# Side-chain changes in a nanobody against a Nocardia acyl carrier protein

The target was an acyl carrier protein from Nocardia.

Target sequence: MRTLVLAQQGALVVDWLTARVADHLDRSARDIDPTLPLAELGLDSVSAVNICGEIEDEWDLDLDPTIVFEYPTILDLAVYITDQVADRLGLAA

Starting nanobody, numbered sequentially along the chain: EVQLVESGGGLVQPGGSLTLSCAASGSTFSIKVIAWYRQAPGKKRELVAGIKSDGRTFYMDSVKGRFTISRDNAKNSVYLQMNSLRAEDTAVYYCAARLKRSSPSARVQRYWGQGTLVTVSS

All structures and binding outcomes described here were computed predictions, and none was measured experimentally.

## R98->F

The first variant carried R98->F in the binder's CDR3, and its predicted affinity was lower than that of the starting design. R98 had rested against target G53 and formed salt bridges with E56 and D57, acidic residues on the same helix. Phenylalanine cannot form such bridges, which may explain the loss, but the variant could not be placed reliably on the target.

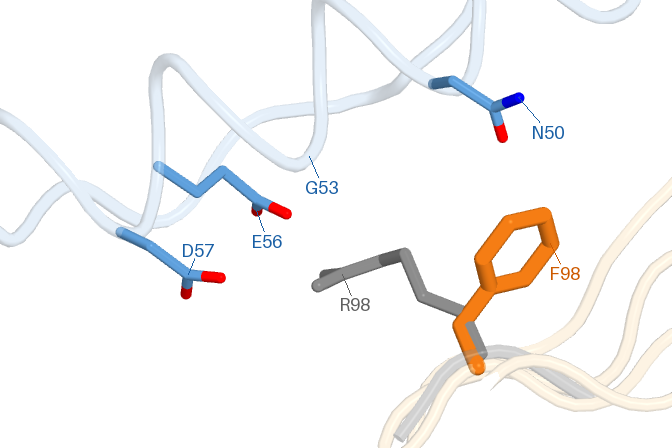
R98->F laid onto the earlier pose, with the old side chain in gray, the new one in orange and target N50, G53, E56 and D57 in blue. Here and below, any dashes link polar atoms that lie close in one sampled model; the discussion ignores those that don't recur across predictions.

## R98->S

Predicted binding was also reduced by R98->S. Serine has neither the charge nor the reach with which arginine had engaged target E56 and D57. No dependable pose emerged, so this explanation rested on the original contacts alone.

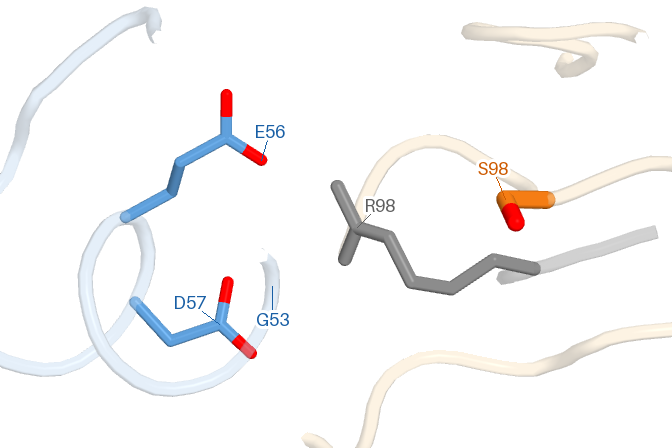
R98->S with target G53, E56 and D57.

## R98->K

The conservative change R98->K came out behind in the prediction. Lysine kept the positive charge, yet the binding pose was uncertain. In this background, charge alone seemed insufficient, perhaps because arginine's longer side chain and broad guanidinium group spanned target E56 and D57 more easily.

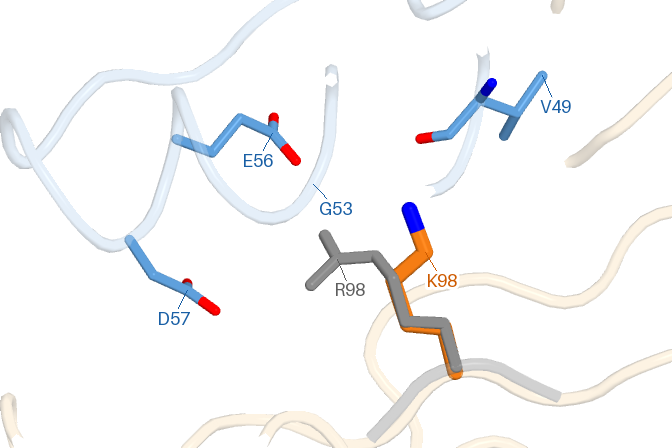
R98->K laid onto the earlier pose, with target V49, G53, E56 and D57.

## R98->Y

R98->Y was predicted to be harmful. Tyrosine offered a ring and a hydrogen-bonding hydroxyl, but no charge to pair with target E56 and D57, and its contacts could not be assigned with confidence. The starting sequence remained the working design.

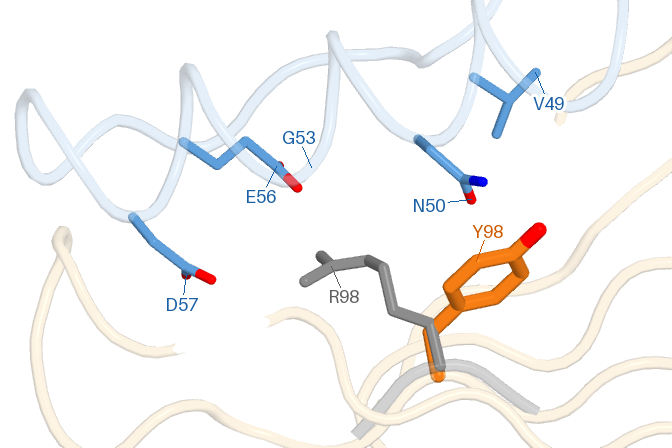
R98->Y laid onto the earlier pose, near target N50, G53, E56 and D57.

## R101->W

With R101->W, further along CDR3, predicted affinity was lower. The binder's R101 had both lain against target D57 and formed a salt bridge with it. A bulky, neutral indole probably suited this acidic patch less well, although no reliable pose was available to confirm it. R101 was kept.

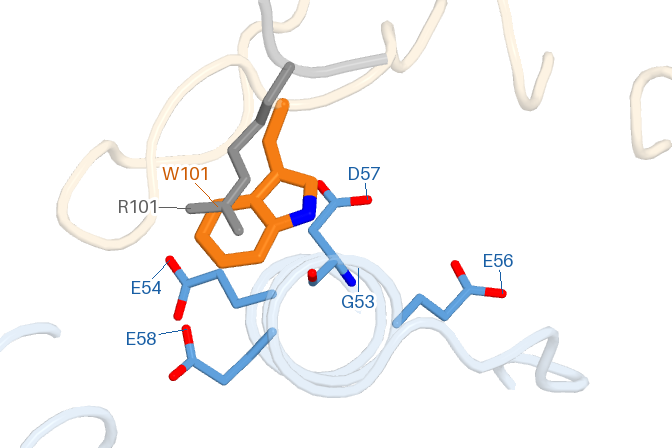
R101->W laid onto the earlier pose, with target E54, E56, D57 and E58.

## S105->T and R110->L

Together, the CDR3 changes S105->T and R110->L greatly improved predicted binding. Binder position 105 had no lasting contact with the target as either serine or threonine. At position 110, arginine's hydrogen bond to target N50 gave way to leucine packing against the same residue.

A polar residue such as asparagine can also serve as a packing surface, and a close fit by leucine was the likelier source of the gain. Neither change was made alone, however, so the credit belonged to the pair. Both entered the working design.

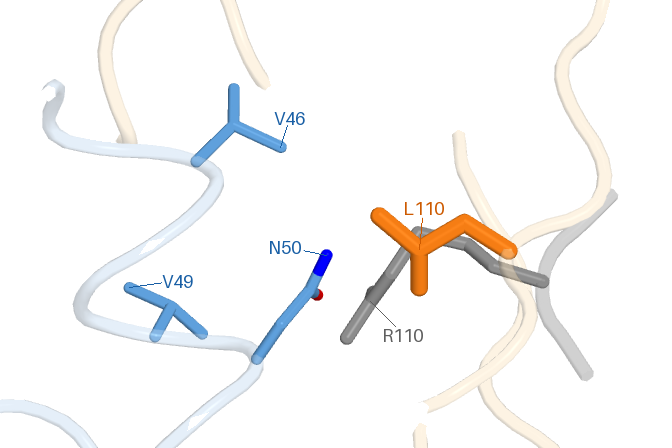
R110->L with target V46, V49 and N50.

## K100->H

K100->H left predicted binding essentially unchanged. Neither lysine nor histidine at this CDR3 position engaged the target consistently, which probably explained why giving up a positive charge was harmless even against so acidic a surface. The working design retained K100.

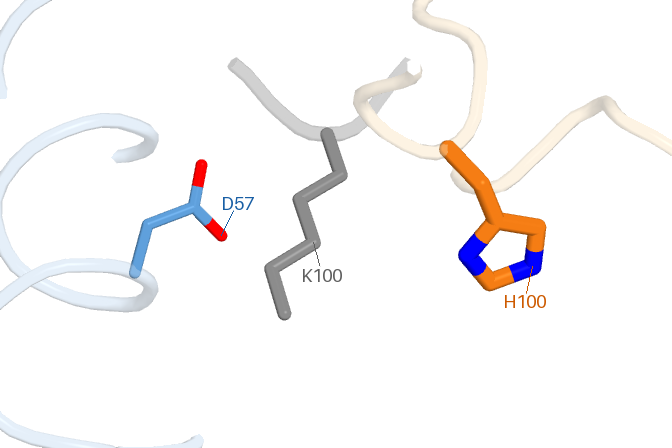
K100->H with target D57.

## K52->F and V108->S

The variant combining K52->F in CDR2 with V108->S in CDR3 came out far behind in the prediction. K52 had formed salt bridges with target E56 and D62, donated a hydrogen bond to the L63 backbone and leaned on P65. V108 had nestled against target N50, G53 and E54, with a backbone hydrogen bond to E54.

Phenylalanine could reproduce none of lysine's polar interactions, and serine offered less packing surface than valine. The variant had no trustworthy pose, and the loss could not be divided between the changes. Neither was kept.

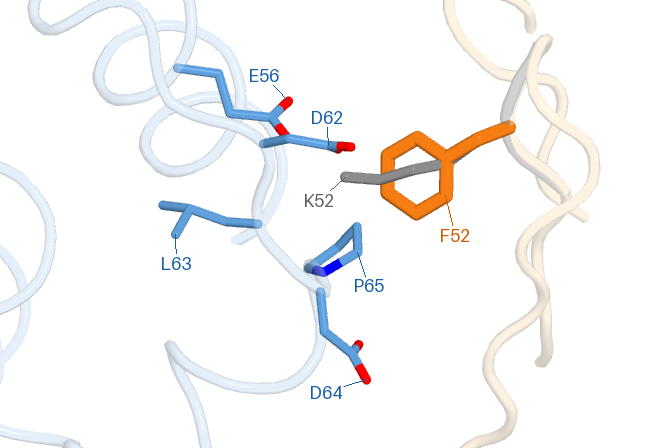
K52->F laid onto the earlier pose, with target E56, D62, L63 and P65.

## P104->R

Predicted affinity was higher with P104->R. Proline at this CDR3 position had made no steady contact, whereas arginine formed a hydrogen bond to the backbone of target D57. Its long side chain plausibly brought a donor within reach, and its charge may have suited the acidic surroundings, though no salt bridge appeared. R104 joined T105 and L110 in the working design.

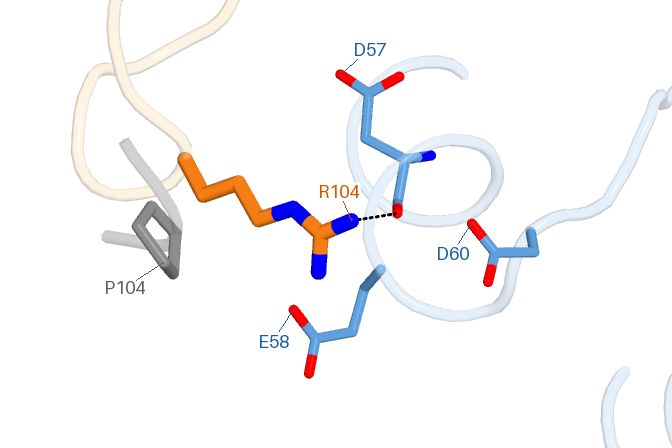
P104->R with target D57, E58 and D60.

## L110->V

Shortening the binder's leucine through L110->V sharply reduced predicted binding. Valine only grazed target N50, where leucine had packed. Elsewhere in CDR3, R107 lost its packing against target H24, and V108 lost both its contact with G53 and its backbone hydrogen bond to E54. Leucine's reach therefore seemed to help seat the neighbouring stretch of loop, and it was retained.

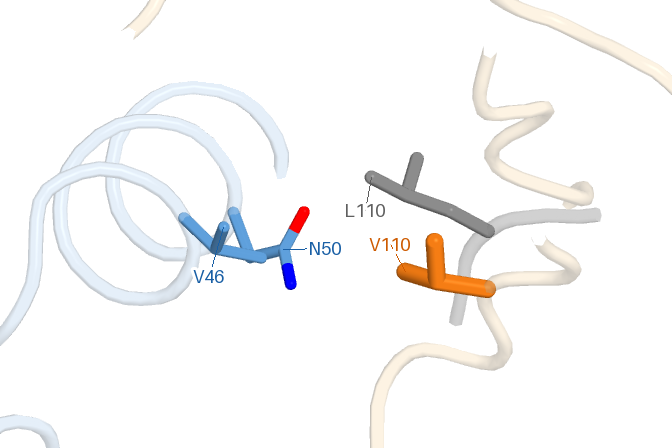
L110->V with target V46 and N50.

## V108->S

On its own, V108->S gave a much lower predicted affinity. Serine still touched target N50 and E54 and preserved the backbone hydrogen bond to E54, but no longer covered G53. Glycine leaves a shallow hollow on a helix, which valine probably filled better.

The binder's R101 also moved from target D57 to a salt bridge with E58, coming close to the like charge of target R20. A new salt bridge between binder K32 and target D57 evidently did not compensate, and V108 stayed.

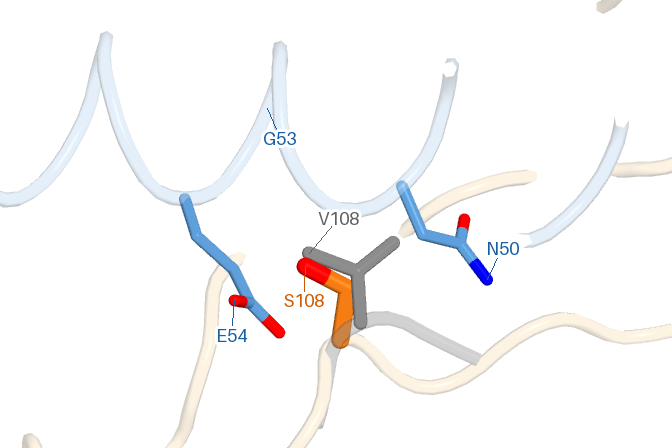
V108->S with target N50, G53 and E54.

## V108->R

V108->R was predicted to be very harmful. Arginine held no stable contact where valine had covered target N50, G53 and E54, suggesting that a long, charged side chain could not settle there. Binder R101 lost its packing on E54 and its salt bridge with D57.

Binder K32 gained a salt bridge with target E56, while R98 gained one with D57 and a hydrogen bond to the G53 backbone. These apparently could not replace what was lost, and the change was dropped.

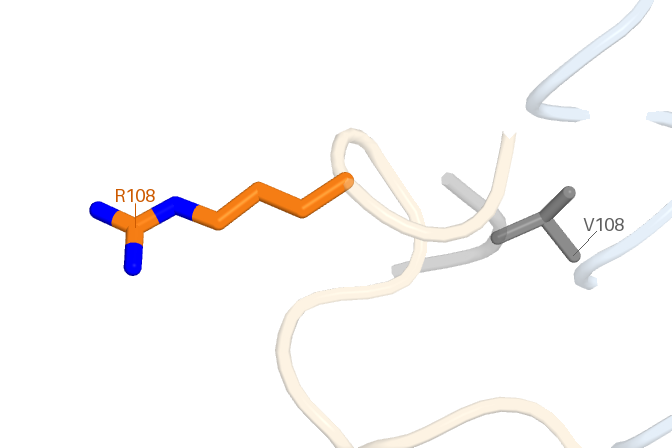
V108->R with the old binder laid onto the new pose and no target residue near enough to be drawn.

## R104->W and L110->T

Paired, R104->W and L110->T came out behind in the prediction. Tryptophan gave up arginine's hydrogen bond to the backbone of target D57 and found no steady partner. Threonine hydrogen-bonded to target N50 in place of leucine's packing.

Binder R101 traded its packing on target E54 and salt bridge with D57 for a backbone hydrogen bond to D57 and a salt bridge with E58. V108 also lost its backbone hydrogen bond to target E54. Either change could have unsettled the loop, and neither was carried forward.

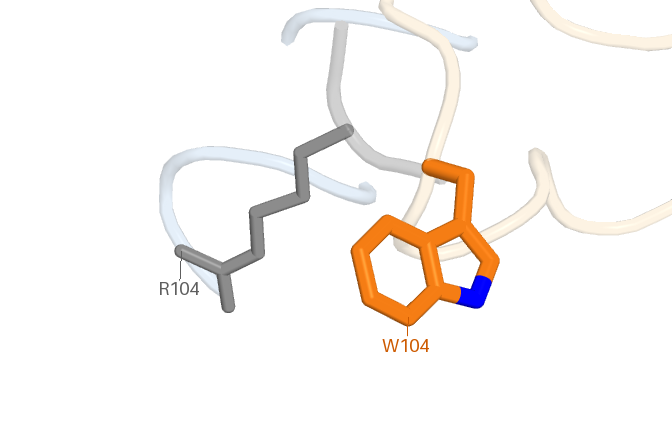
R104->W with the old binder laid onto the new pose and no target residue within drawing distance.

## K32->M and L110->I

Predicted binding was strongly reduced when K32->M in CDR1 accompanied L110->I. Lysine had only brushed target D57, and methionine made no persistent contact. Isoleucine still lay against target N50, but packing was lost between binder R101 and target D57, R107 and H24, and V108 and G53.

The last two losses had also occurred with valine at 110, so branching close to the backbone may have shifted the loop. A cost from removing the charge of K32 could not be excluded. The working design stayed as it was.

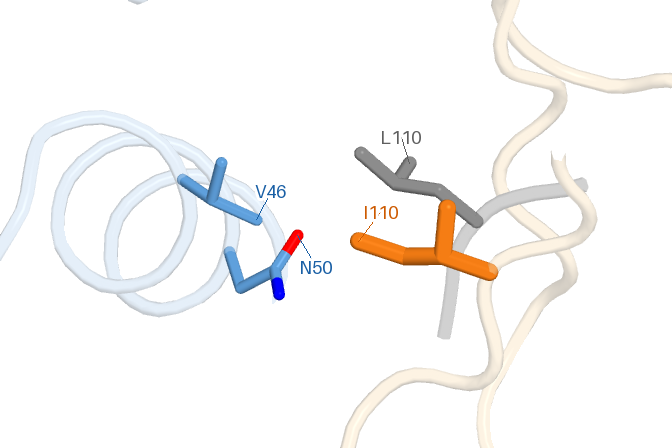
L110->I with target V46 and N50.

## R107->N and V108->R

The adjacent changes R107->N and V108->R gave a far lower predicted affinity. R107 had formed a salt bridge with target D23, hydrogen-bonded to its backbone and rested on H24. The shorter, neutral asparagine maintained none of this. R108 lost valine's packing and sat near target R20, where repulsion was likely.

Binder K32 gained a salt bridge with target E56 as R98 lost its own, and R101 came away from E54. Since V108->R had been very harmful in the prediction by itself, the separate cost of R107->N remained unknown. Both were discarded.

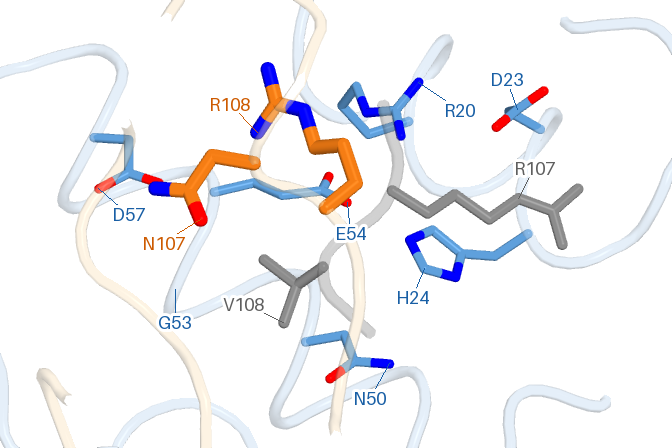
R107->N and V108->R with target R20, D23, H24, N50, G53 and E54.

## R98->H and V108->Y

The combination of R98->H and V108->Y was predicted to be harmless, finishing about level with the working design. Histidine gave up the salt bridge with target E56 but lay against V49 and hydrogen-bonded to N50. Tyrosine preserved valine's packing on target N50, G53 and E54, and replaced the backbone hydrogen bond to E54 with hydrogen bonds to D57 and the G53 backbone.

Meanwhile, binder R107 and L110 lost their packing on target H24 and N50, respectively. Gains and losses may have cancelled. Arginine at 98 was thus replaceable in this setting, and position 108 could accept a large ring, but the working design kept R98 and V108.

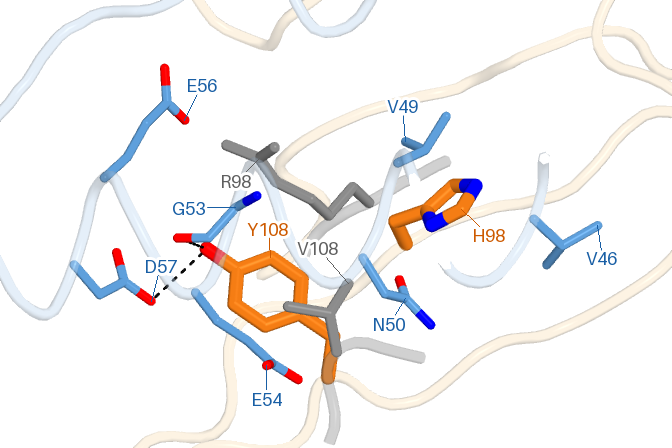
R98->H and V108->Y with target V49, N50, G53, E54, E56 and D57.

## L110->Q

L110->Q reduced predicted binding. Glutamine formed a hydrogen bond with target N50 instead of packing against it, and the binder's framework residue M60 lost contact with target T66. As with arginine and threonine here, a hydrogen bond to N50 seemed worth less than leucine's fit, perhaps because water competes for such bonds. L110 was retained.

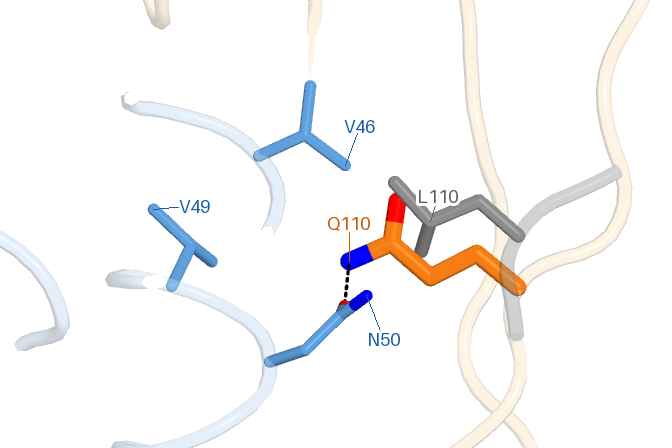
L110->Q with target V46, V49 and N50.

## The final design and the target's preferences

The best design overall carried P104->R, S105->T and R110->L. It came out far ahead of the start in the prediction, with a moderately confident modelled interface.

Final sequence: EVQLVESGGGLVQPGGSLTLSCAASGSTFSIKVIAWYRQAPGKKRELVAGIKSDGRTFYMDSVKGRFTISRDNAKNSVYLQMNSLRAEDTAVYYCAARLKRSSRTARVQLYWGQGTLVTVSS

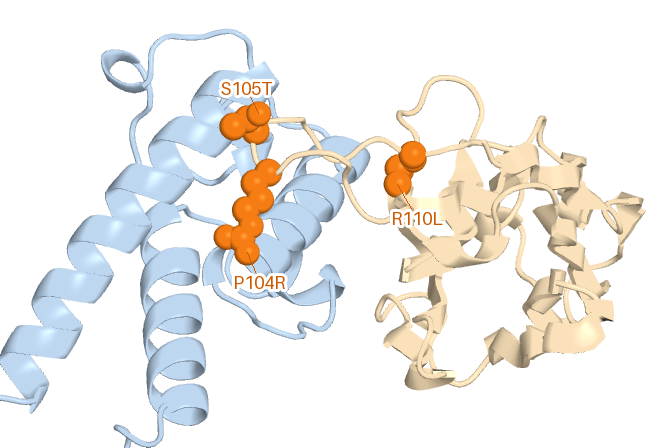
The whole final complex, with the target in pale blue, the binder in pale orange and the side chains that differ from the start as orange spheres.

The predictions favored close CDR3 packing on the target helix bearing N50, G53 and E54. Binder position 110 did best with leucine, and hydrophobicity alone was insufficient, since valine cost more than glutamine. Position 108 appeared to need a side chain that covered G53, either valine or, alongside H98, tyrosine.

Around this patch, the predictions favored long, basic binder side chains facing the target's acids: R98 at E56, R101 at D57 and R104 at the D57 backbone. K52 paired with target E56 and D62, and R107 with D23, although neither was changed alone. In the modelled complex, binder Y37 and W112 covered target V46, while L47, F58 and M60 met the surface formed by V49, P65, T66 and F69, and R56 paired with D62. Those binder positions were never varied.

The predictions weighed against shortened or polar side chains at 110, serine or arginine at 108, tryptophan at 101, and each lone replacement tried for R98. Positive charge appeared to help only where it had a suitable partner, and new salt bridges elsewhere did not rescue variants that lost their packing over target G53.